Student: What is the starting design, and how does it sit on its target?

The target is bacterial ribosomal RNA large subunit methyltransferase H: MAKMIFLTVGSLKNKACLALQEEYLGRIRHYTSCELIEARDATQKIPESENLLKKIGSGDFVVLLDEKGKTVSSTGLAQQIQKWNGQGLKRVVWIVGGAFGVAEEIKKKANLVLSLSSLTLPHELARVVFFEQIYRAFTILKGEKYHHE

The binder is an antibody Fv, numbered sequentially along each chain: VH: DVQLQESGPSLVKPSQTLSLTCSVTGDSIANKLWSWIRKFPGNRLEYMGFVKNPERLDYNPSLKSRISITRDTSKNQYYLDLNSVTTEDTATYYCANYHLDYWGQGTLVTVSA VL: DIVLTQSPATLSVTPGNSVSLSCRASQSVTASLHWYQQKSHESPRLLIKYTLLSVSGIPSRFSGSGSGTDFTLSINSVETEDFGMYFCQQSRGTIATFGGGTKLEIK

This is the structural model for those sequences.
């Protein structure tokens, strides 16, 4: 199974969001090897995206989370993860941008651009929702009762 | 609701192997992580390790040469084996889920000549 | 390994008063710090998870705060059923570790 890298911008400041991020990361580690990398934030989109780019290695499979990306259901997300497991990928890097979004260079490097919701969310809440959905995807793959359809 | 219960001997002689069973009801142990913890006299708690399957487990480094945690999904049980025990291994032993929000009742094991 | 230091070791309180229990970590655990109660002859009971998240069935008089290395469990208006041992536990490191405990006893 490929190592999952969660590449985000800065640390969460809202203590409730931080607690929820850590809870869902703990649950995700139940299923797979993963690492959270918090790239340095910036006051402008382009410098912030340059900090993200420094953390992407050659040969990484890059998934960008963007509200204009391809919309995916919880079961669709689970199926995508299972597909990567069958493809022999070494590293899957999930990019969750900051409040500015990401520069075009990151979008060009993305192998896949996904949207988890058509709703606009504050960036810290969006990060929490992202981790919850990754956890949910693993529960679907393992046939656990957390997800109801 | 999930329930865990420890079973095994309450008295073990030094140099022997301490073997405990955790029986889990209300949930399947498959595809989940399950833990052993012990509490020494004097209220010190020590996390011993977890098991998911033979490919995914981890042990407290202080116990690594002596500990084995295994499972049997057909019986919905998992096990602790602690080799070469001494009187310093006298403790109450608990089984628990990985997140440590469901605990067994605990079983006191005394290591005595 | 991450060492958790709890203070005070013993806290005597009159029921109805409020108390705060401290847990300090030797290095940052971010928010991955949890609190347990253990009464005599019982197993530990999870009170607060991930610093401040509530646990179903736990009275609202229990709350948690802090981050990084400095954490507090607060008990508002202590009841007689609250006496016993309290432990913090971290889940950030490679192996979970527990604090040495604080005994809450009647004054």
């Amino acid at each position: 199974m490929a190592k999952m890298i969660f590449l985000t911008v800065g640390s969460l400041k809202n203590k409730a969001c931080l607690a929820l991020q850590e809870e869902y990361l703990g649950r995700i580690r139940h299923y797979t090897s993963c690492e959270l990398i918090e790239a340095r934030d910036a006051t402008q989109k382009i410098p912030e995206s340059e900090n993200l780019l420094k953390k992407i290695g050659s040969g990484d499979f890059v998934v960008l989370l963007d509200e204009k990306g391809k919309t995916v259901s919880s079961t669709g997300l689970a199926q995508q993860i299972q597909k990567w497991n069958g493809q022999g990928l070494k590293r899957v890097v999930w990019i969750v941008g900051g409040a500015f979004g990401v520069a075009e260079e990151i979008k060009k490097k993305a192998n896949l651009v996904l949207s988890l919701s058509s709703l606009t969310l504050p960036h810290e809440l969006a990060r929490v929702v992202f981790f919850e959905q990754i956890y949910r995807a693993f529960t679907i793959l393992k046939g656990e009762k957390y997800h109801h359809e | 609701d999930v329930q865990l219960q420890e079973s095994g001997p309450s008295l073990v002689k030094p140099s022997q192997t301490l073997s405990l069973t955790c029986s889990v009801t209300g949930d399947s142990i498959a595809n989940k992580l399950w833990s052993w913890i012990r509490k020494f006299p004097g209220n010190r708690l020590e996390y011993m390790g977890f098991v998911k399957n033979p490919e995914r487990l981890d042990y407290n480094p202080s116990l690594k040469s002596r500990i084995s945690i295994t499972r049997d999904t057909s019986k919905n049980q998992y096990y602790l084996d602690l080799n070469s025990v001494t009187t310093e291994d006298t403790a109450t032993y608990y089984c628990a889920n990985y997140h440590l929000d469901y605990w067994g009742q605990g079983t006191l094991v005394t290591v005595s000549a | 390994d991450i060492v958790l230091t709890q203070s005070p070791a013993t806290l005597s309180v009159t029921p109805g008063n409020s108390v705060s229990l401290s847990c300090r970590a030797s290095q940052s655990v971010t928010a991955s710090l949890h609190w347990y109660q253990q009464k005599s002859h019982e197993s530990p009971r999870l009170l607060i998870k991930y610093t401040l998240l509530s646990v179903s069935g736990i009275p609202s008089r229990f709350s948690g705060s802090g981050s990084g290395t400095d954490f507090t469990l607060s008990i508002n208006s202590v009841e007689t059923e609250d006496f016993g041992m309290y432990f913090c536990q971290q889940s950030r490191g490679t192996i979970a570790t527990f604090g040495g405990g604080t005994k809450l006893e009647i004054k």

Tutor: Every structure and change in binding here is computed, with none confirmed by measurement. The antibody lies along a target helix. Its light chain covers the stretch from Lys15 to Glu23, while its heavy chain gathers around target His30.

Student: What does light-chain L53V do?

Tutor: Leu53, in CDR-L2, rests against target Ala19, Leu20 and Glu23. This mutant ranks far lower and has no reliable pose. Valine may be too short to cover that largely nonpolar patch.

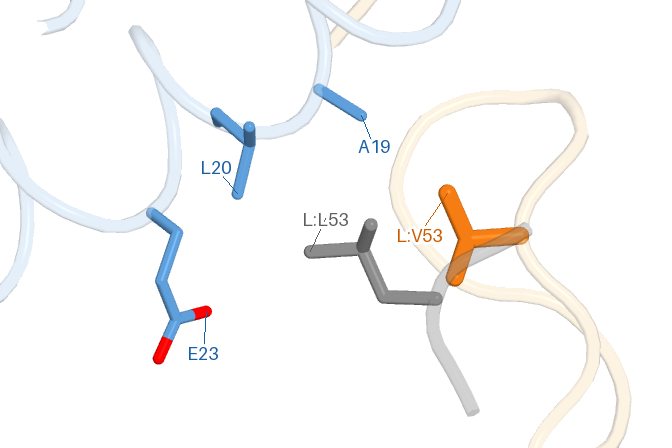
Light-chain L53V near target Ala19, Leu20 and Glu23, with the old side chain gray, the new one orange and target residues blue. In every panel, a dashed line is a polar contact in that particular model; a bond that most other predictions lack is treated as absent in the text.

Student: And heavy-chain K32Y?

Tutor: Lys32, in CDR-H1, leans on target His30. The ranking hardly moves. Tyrosine only grazes His30, suggesting that this contact matters little.

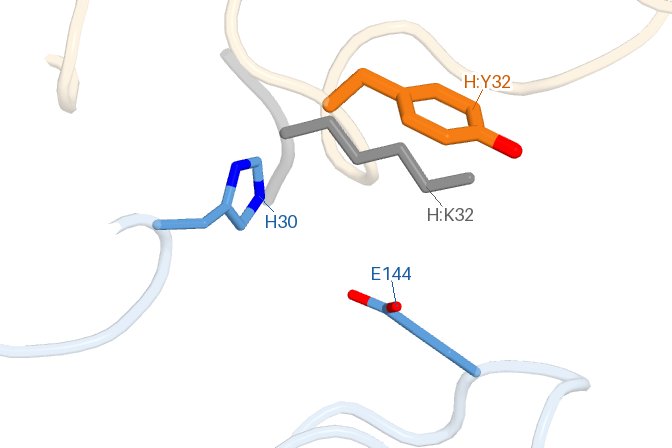
Heavy-chain K32Y with target His30 and Glu144.

Student: What about heavy-chain K32H?

Tutor: Replacing the same lysine beside target His30 again leaves the ranking about level. Histidine keeps the contact, though heavy-chain Arg56 loses its hydrogen bond to the target's Arg29 backbone. Neither substitution is kept.

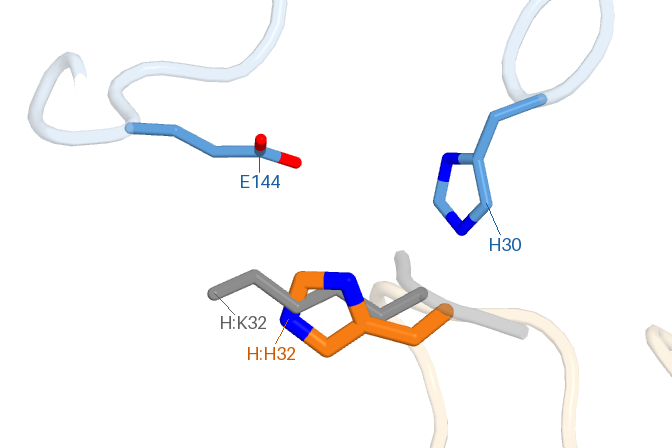
Heavy-chain K32H with target His30 and Glu144.

Student: How do heavy-chain K52Q and light-chain L53N fare together?

Tutor: Lys52 hydrogen-bonds to the backbone of target His30, and Leu53 covers the Ala19 and Leu20 patch. The modelled interface deteriorates sharply, leaving the pose uncertain. Glutamine may miss the bond and asparagine may be too polar, but their effects cannot be separated.

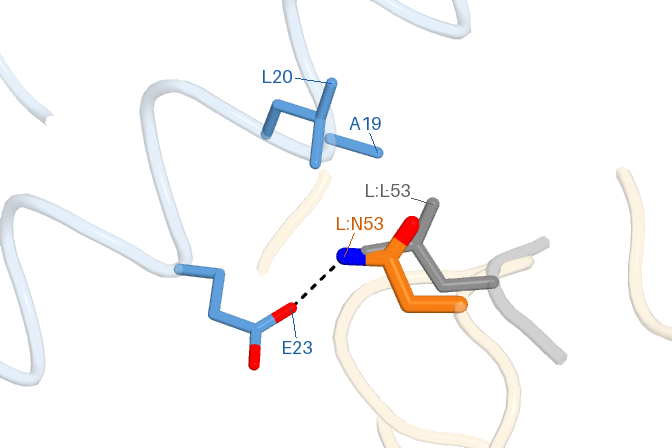
Light-chain L53N with target Ala19, Leu20 and Glu23.

Student: Suppose heavy-chain K32H comes with light-chain Y50I?

Tutor: Lys32 touches target His30, while Tyr50 spreads across target Ala19, Glu22 and Glu23. The pair ranks much lower, with no dependable placement. Since K32H alone is neutral, Y50I is the likely cause: isoleucine lacks the ring's broad face.

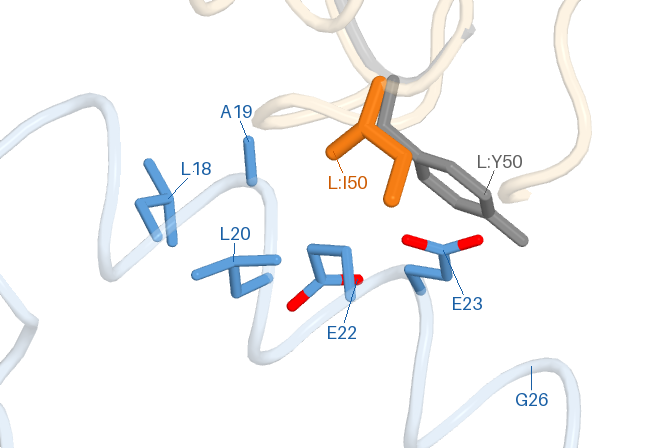
Light-chain Y50I, laid onto the earlier pose, with target Ala19, Glu22 and Glu23.

Student: What happens with heavy-chain L33G?

Tutor: Leu33 lies against target His30. The modelled interface improves, and this becomes the working design. Gly33 hydrogen-bonds to His30 through its backbone, perhaps because removing the side chain lets the loop approach more closely.

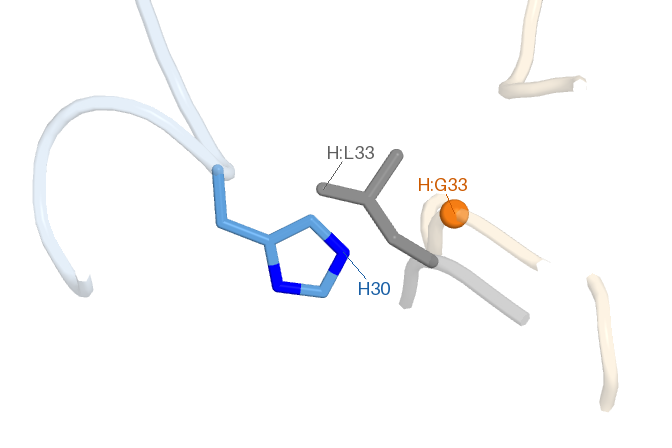
Heavy-chain L33G with target His30.

Student: And light-chain L52A?

Tutor: Leu52 contacts target Lys15 and Ala19. The mutant ranks far below the working design and cannot be placed reliably. Alanine probably leaves a gap where leucine meets Ala19 and the lysine's hydrocarbon stem.

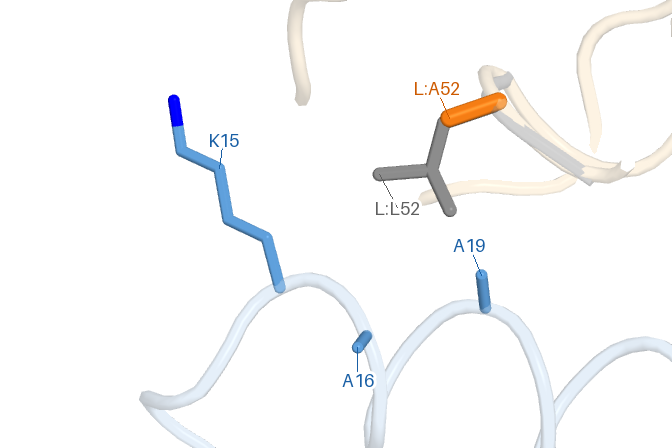
Light-chain L52A, laid onto the earlier pose, with target Lys15, Ala16 and Ala19.

Student: What about light-chain S32A with K49Y?

Tutor: Ser32 hydrogen-bonds to target Glu22. Lys49, in the framework, forms a salt bridge with target Glu23, although it also sits near the like charge of target Arg27. The modelled interface deteriorates badly, and no clear pose emerges. Each edit removes a partner for a glutamate, so either or both could be responsible.

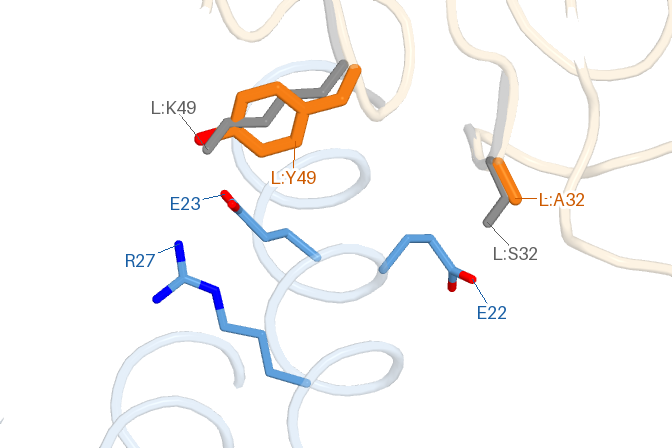
Light-chain S32A and K49Y, laid onto the earlier pose, with target Glu22, Glu23 and Arg27.

Student: How about light-chain Y50H and L53H?

Tutor: Tyr50 and Leu53 both touch target Ala19 and Glu23. This mutant ranks far lower, with its position unresolved. Two fairly polar histidines may cover the helix poorly, though neither is tested alone.

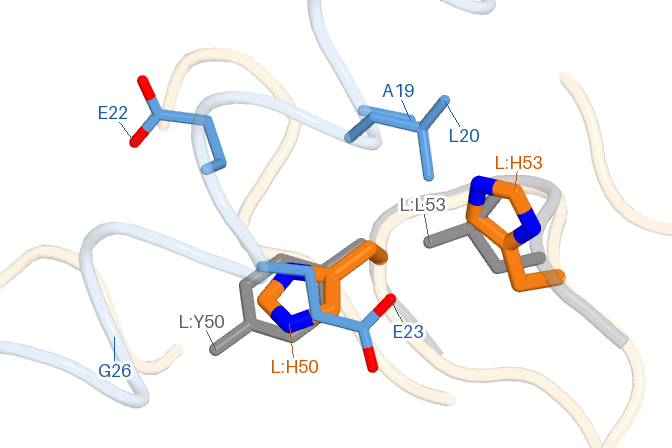
Light-chain Y50H and L53H, laid onto the earlier pose, with target Ala19, Leu20, Glu22 and Glu23.

Student: What do heavy-chain H99F and light-chain L53F do?

Tutor: His99, in CDR-H3, now rests on target Arg27, and Leu53 on its usual patch. The pair ranks higher, so both enter the working design. Phe99 reaches target Arg27 and His30, while Phe53 covers Ala19 and Leu20, though some neighboring light-chain contacts slip away. Nonpolar rings plausibly fit these surfaces well, but neither edit can take the credit alone.

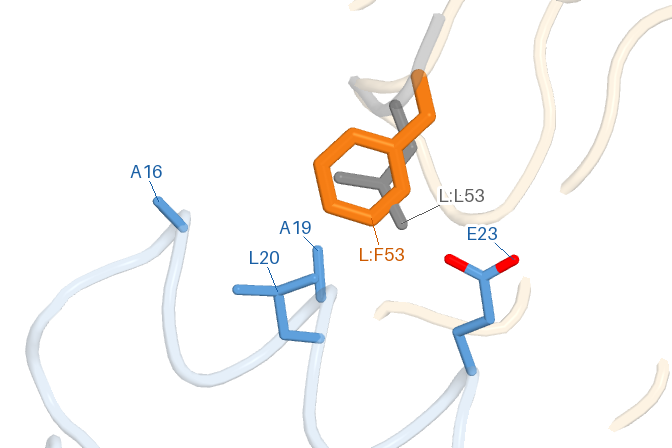
Light-chain L53F with target Ala16, Ala19, Leu20 and Glu23.

Student: And light-chain F53D?

Tutor: Phe53 sits over target Ala19 and Leu20. The modelled interface deteriorates severely, with no trustworthy pose. Aspartate brings a short, charged side chain to a nonpolar patch beside target Glu23, probably adding repulsion to lost coverage.

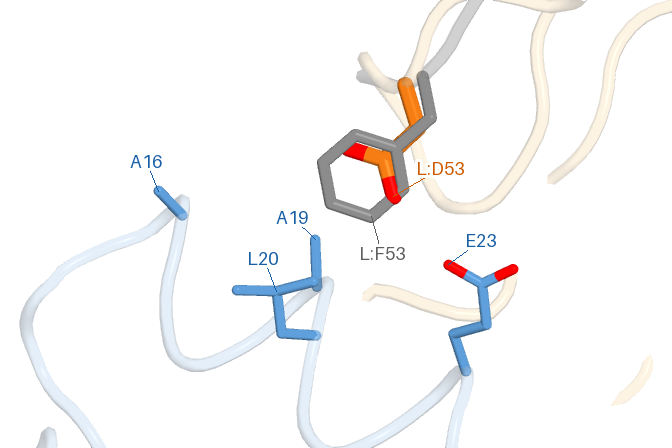
Light-chain F53D, laid onto the earlier pose, with target Ala19, Leu20 and Glu23.

Student: What about light-chain T94E?

Tutor: Thr94, in CDR-L3, has no lasting contact with the target. The ranking is essentially unchanged. Glutamate finds no steady partner either, and the edit is set aside.

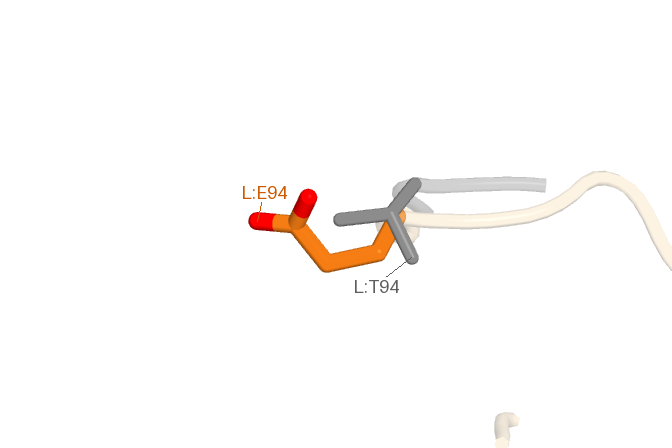
Light-chain T94E, with no target residue close enough to draw.

Student: How does heavy-chain F99Y fare?

Tutor: Phe99 lies against target Arg27 and His30. The mutant ranks about the same, so phenylalanine stays. Tyrosine keeps both contacts and adds a hydrogen bond to His30, which may only repay the cost of taking its hydroxyl out of water.

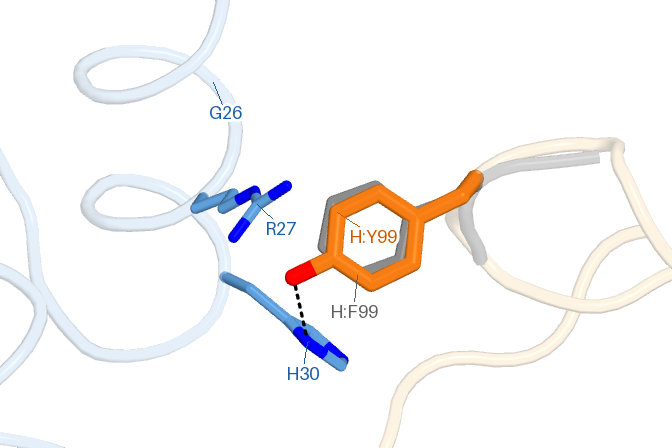
Heavy-chain F99Y with target Gly26, Arg27 and His30.

Student: And heavy-chain Y98H?

Tutor: Tyr98 also presses against target His30. This one ranks much lower. The smaller histidine scarcely reaches His30, and heavy-chain Gly33 loses its backbone hydrogen bond to that residue, while heavy-chain Asn31 gains one. The larger ring may help seat His30 against the loops.

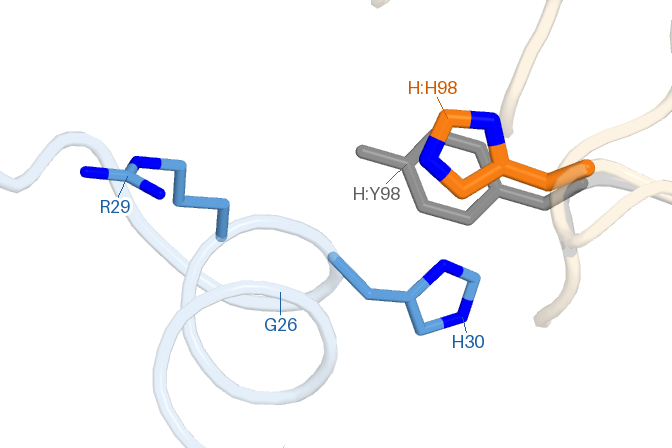
Heavy-chain Y98H with target Gly26, Arg29 and His30.

Student: What if light-chain T30L accompanies T94E?

Tutor: Thr30, in CDR-L1, touches and hydrogen-bonds to target Glu22, while Thr94 has no steady partner. The modelled interface improves, and both edits join the working design. Leu30 gives up the bond but spans target Glu22 and Glu38, and Glu94 just brushes target Arg29. Light-chain Ala31 and Phe53 also gain contact with target Glu22 and Glu23, respectively. Because T94E alone is neutral, leucine's longer reach probably drives the gain.

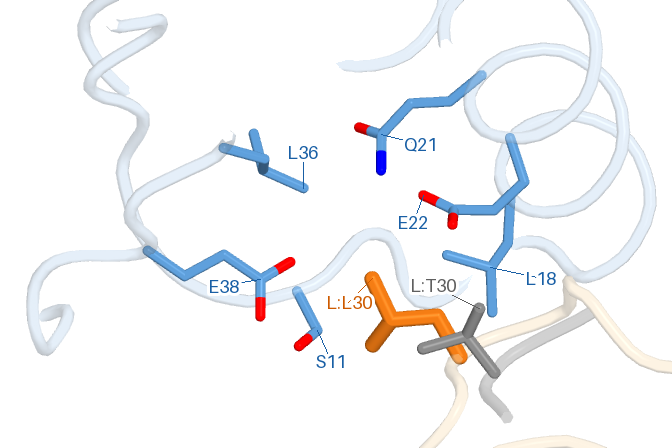
Light-chain T30L with target Leu18, Gln21, Glu22, Leu36 and Glu38.

Student: What does heavy-chain N31G do?

Tutor: Asn31 makes no consistent contact with the target. The modelled interface holds steady. Glycine makes none either, and the edit is not kept.

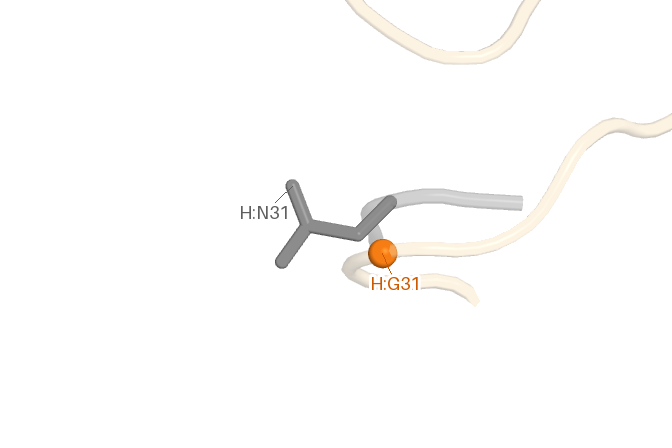
Heavy-chain N31G, with no target residue close enough to draw.

Student: And heavy-chain F99Y with light-chain R92T?

Tutor: Phe99 contacts target Arg27 and His30, and Arg92 forms a salt bridge with target Glu22. The mutant ranks lower. Tyr99 again bonds to His30, and heavy-chain Tyr98 gains a hydrogen bond to the target's Gly26 backbone, but Thr92 hardly reaches Glu22. F99Y is neutral in the earlier setting, so the lost salt bridge is the likelier cause.

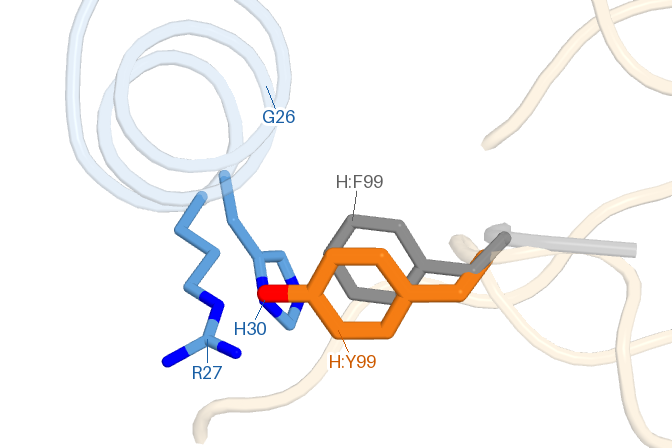
Heavy-chain F99Y with target Gly26, Arg27 and His30.

Student: Which design is best overall?

Tutor: The one carrying heavy-chain L33G and H99F with light-chain T30L, L53F and T94E. It ranks far higher than the start, and its interface is predicted with confidence.

Its sequence is: VH: DVQLQESGPSLVKPSQTLSLTCSVTGDSIANKGWSWIRKFPGNRLEYMGFVKNPERLDYNPSLKSRISITRDTSKNQYYLDLNSVTTEDTATYYCANYFLDYWGQGTLVTVSA VL: DIVLTQSPATLSVTPGNSVSLSCRASQSVLASLHWYQQKSHESPRLLIKYTLFSVSGIPSRFSGSGSGTDFTLSINSVETEDFGMYFCQQSRGEIATFGGGTKLEIK

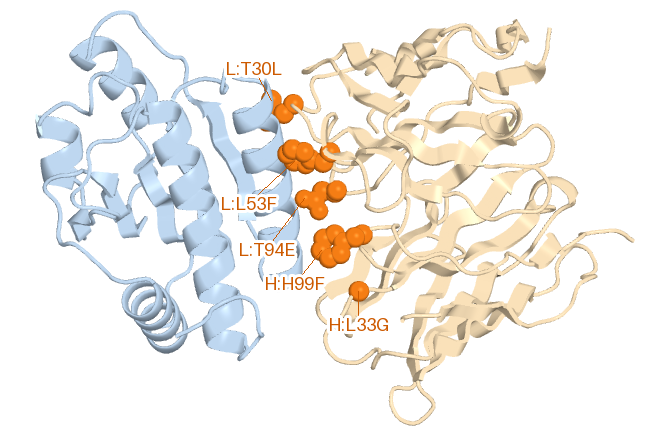
The whole final complex, with the target pale blue, the binder pale orange and side chains that differ from the start as orange spheres.

Student: So what does this target want from a binder?

Tutor: Around target Ala19 and Leu20, the predictions favor broad coverage by light-chain Tyr50, Leu52 and Phe53. Leucine at light-chain 30 extends the contact to target Glu38. They also favor keeping polar partners for the helix's glutamates: light-chain Ser32 and Arg92 for Glu22, and Lys49 for Glu23, although none of these three is tested alone.

Around target His30, they favor glycine at heavy-chain 33, tyrosine at 98, and phenylalanine or tyrosine at 99. Heavy-chain 31 and 32 and light-chain 94 tolerate the substitutions tried. The changes to avoid are shrinking light-chain 50, 52 or 53, placing polar or acidic side chains on the nonpolar patch, reducing the ring at heavy-chain 98, and giving up the salt bridges.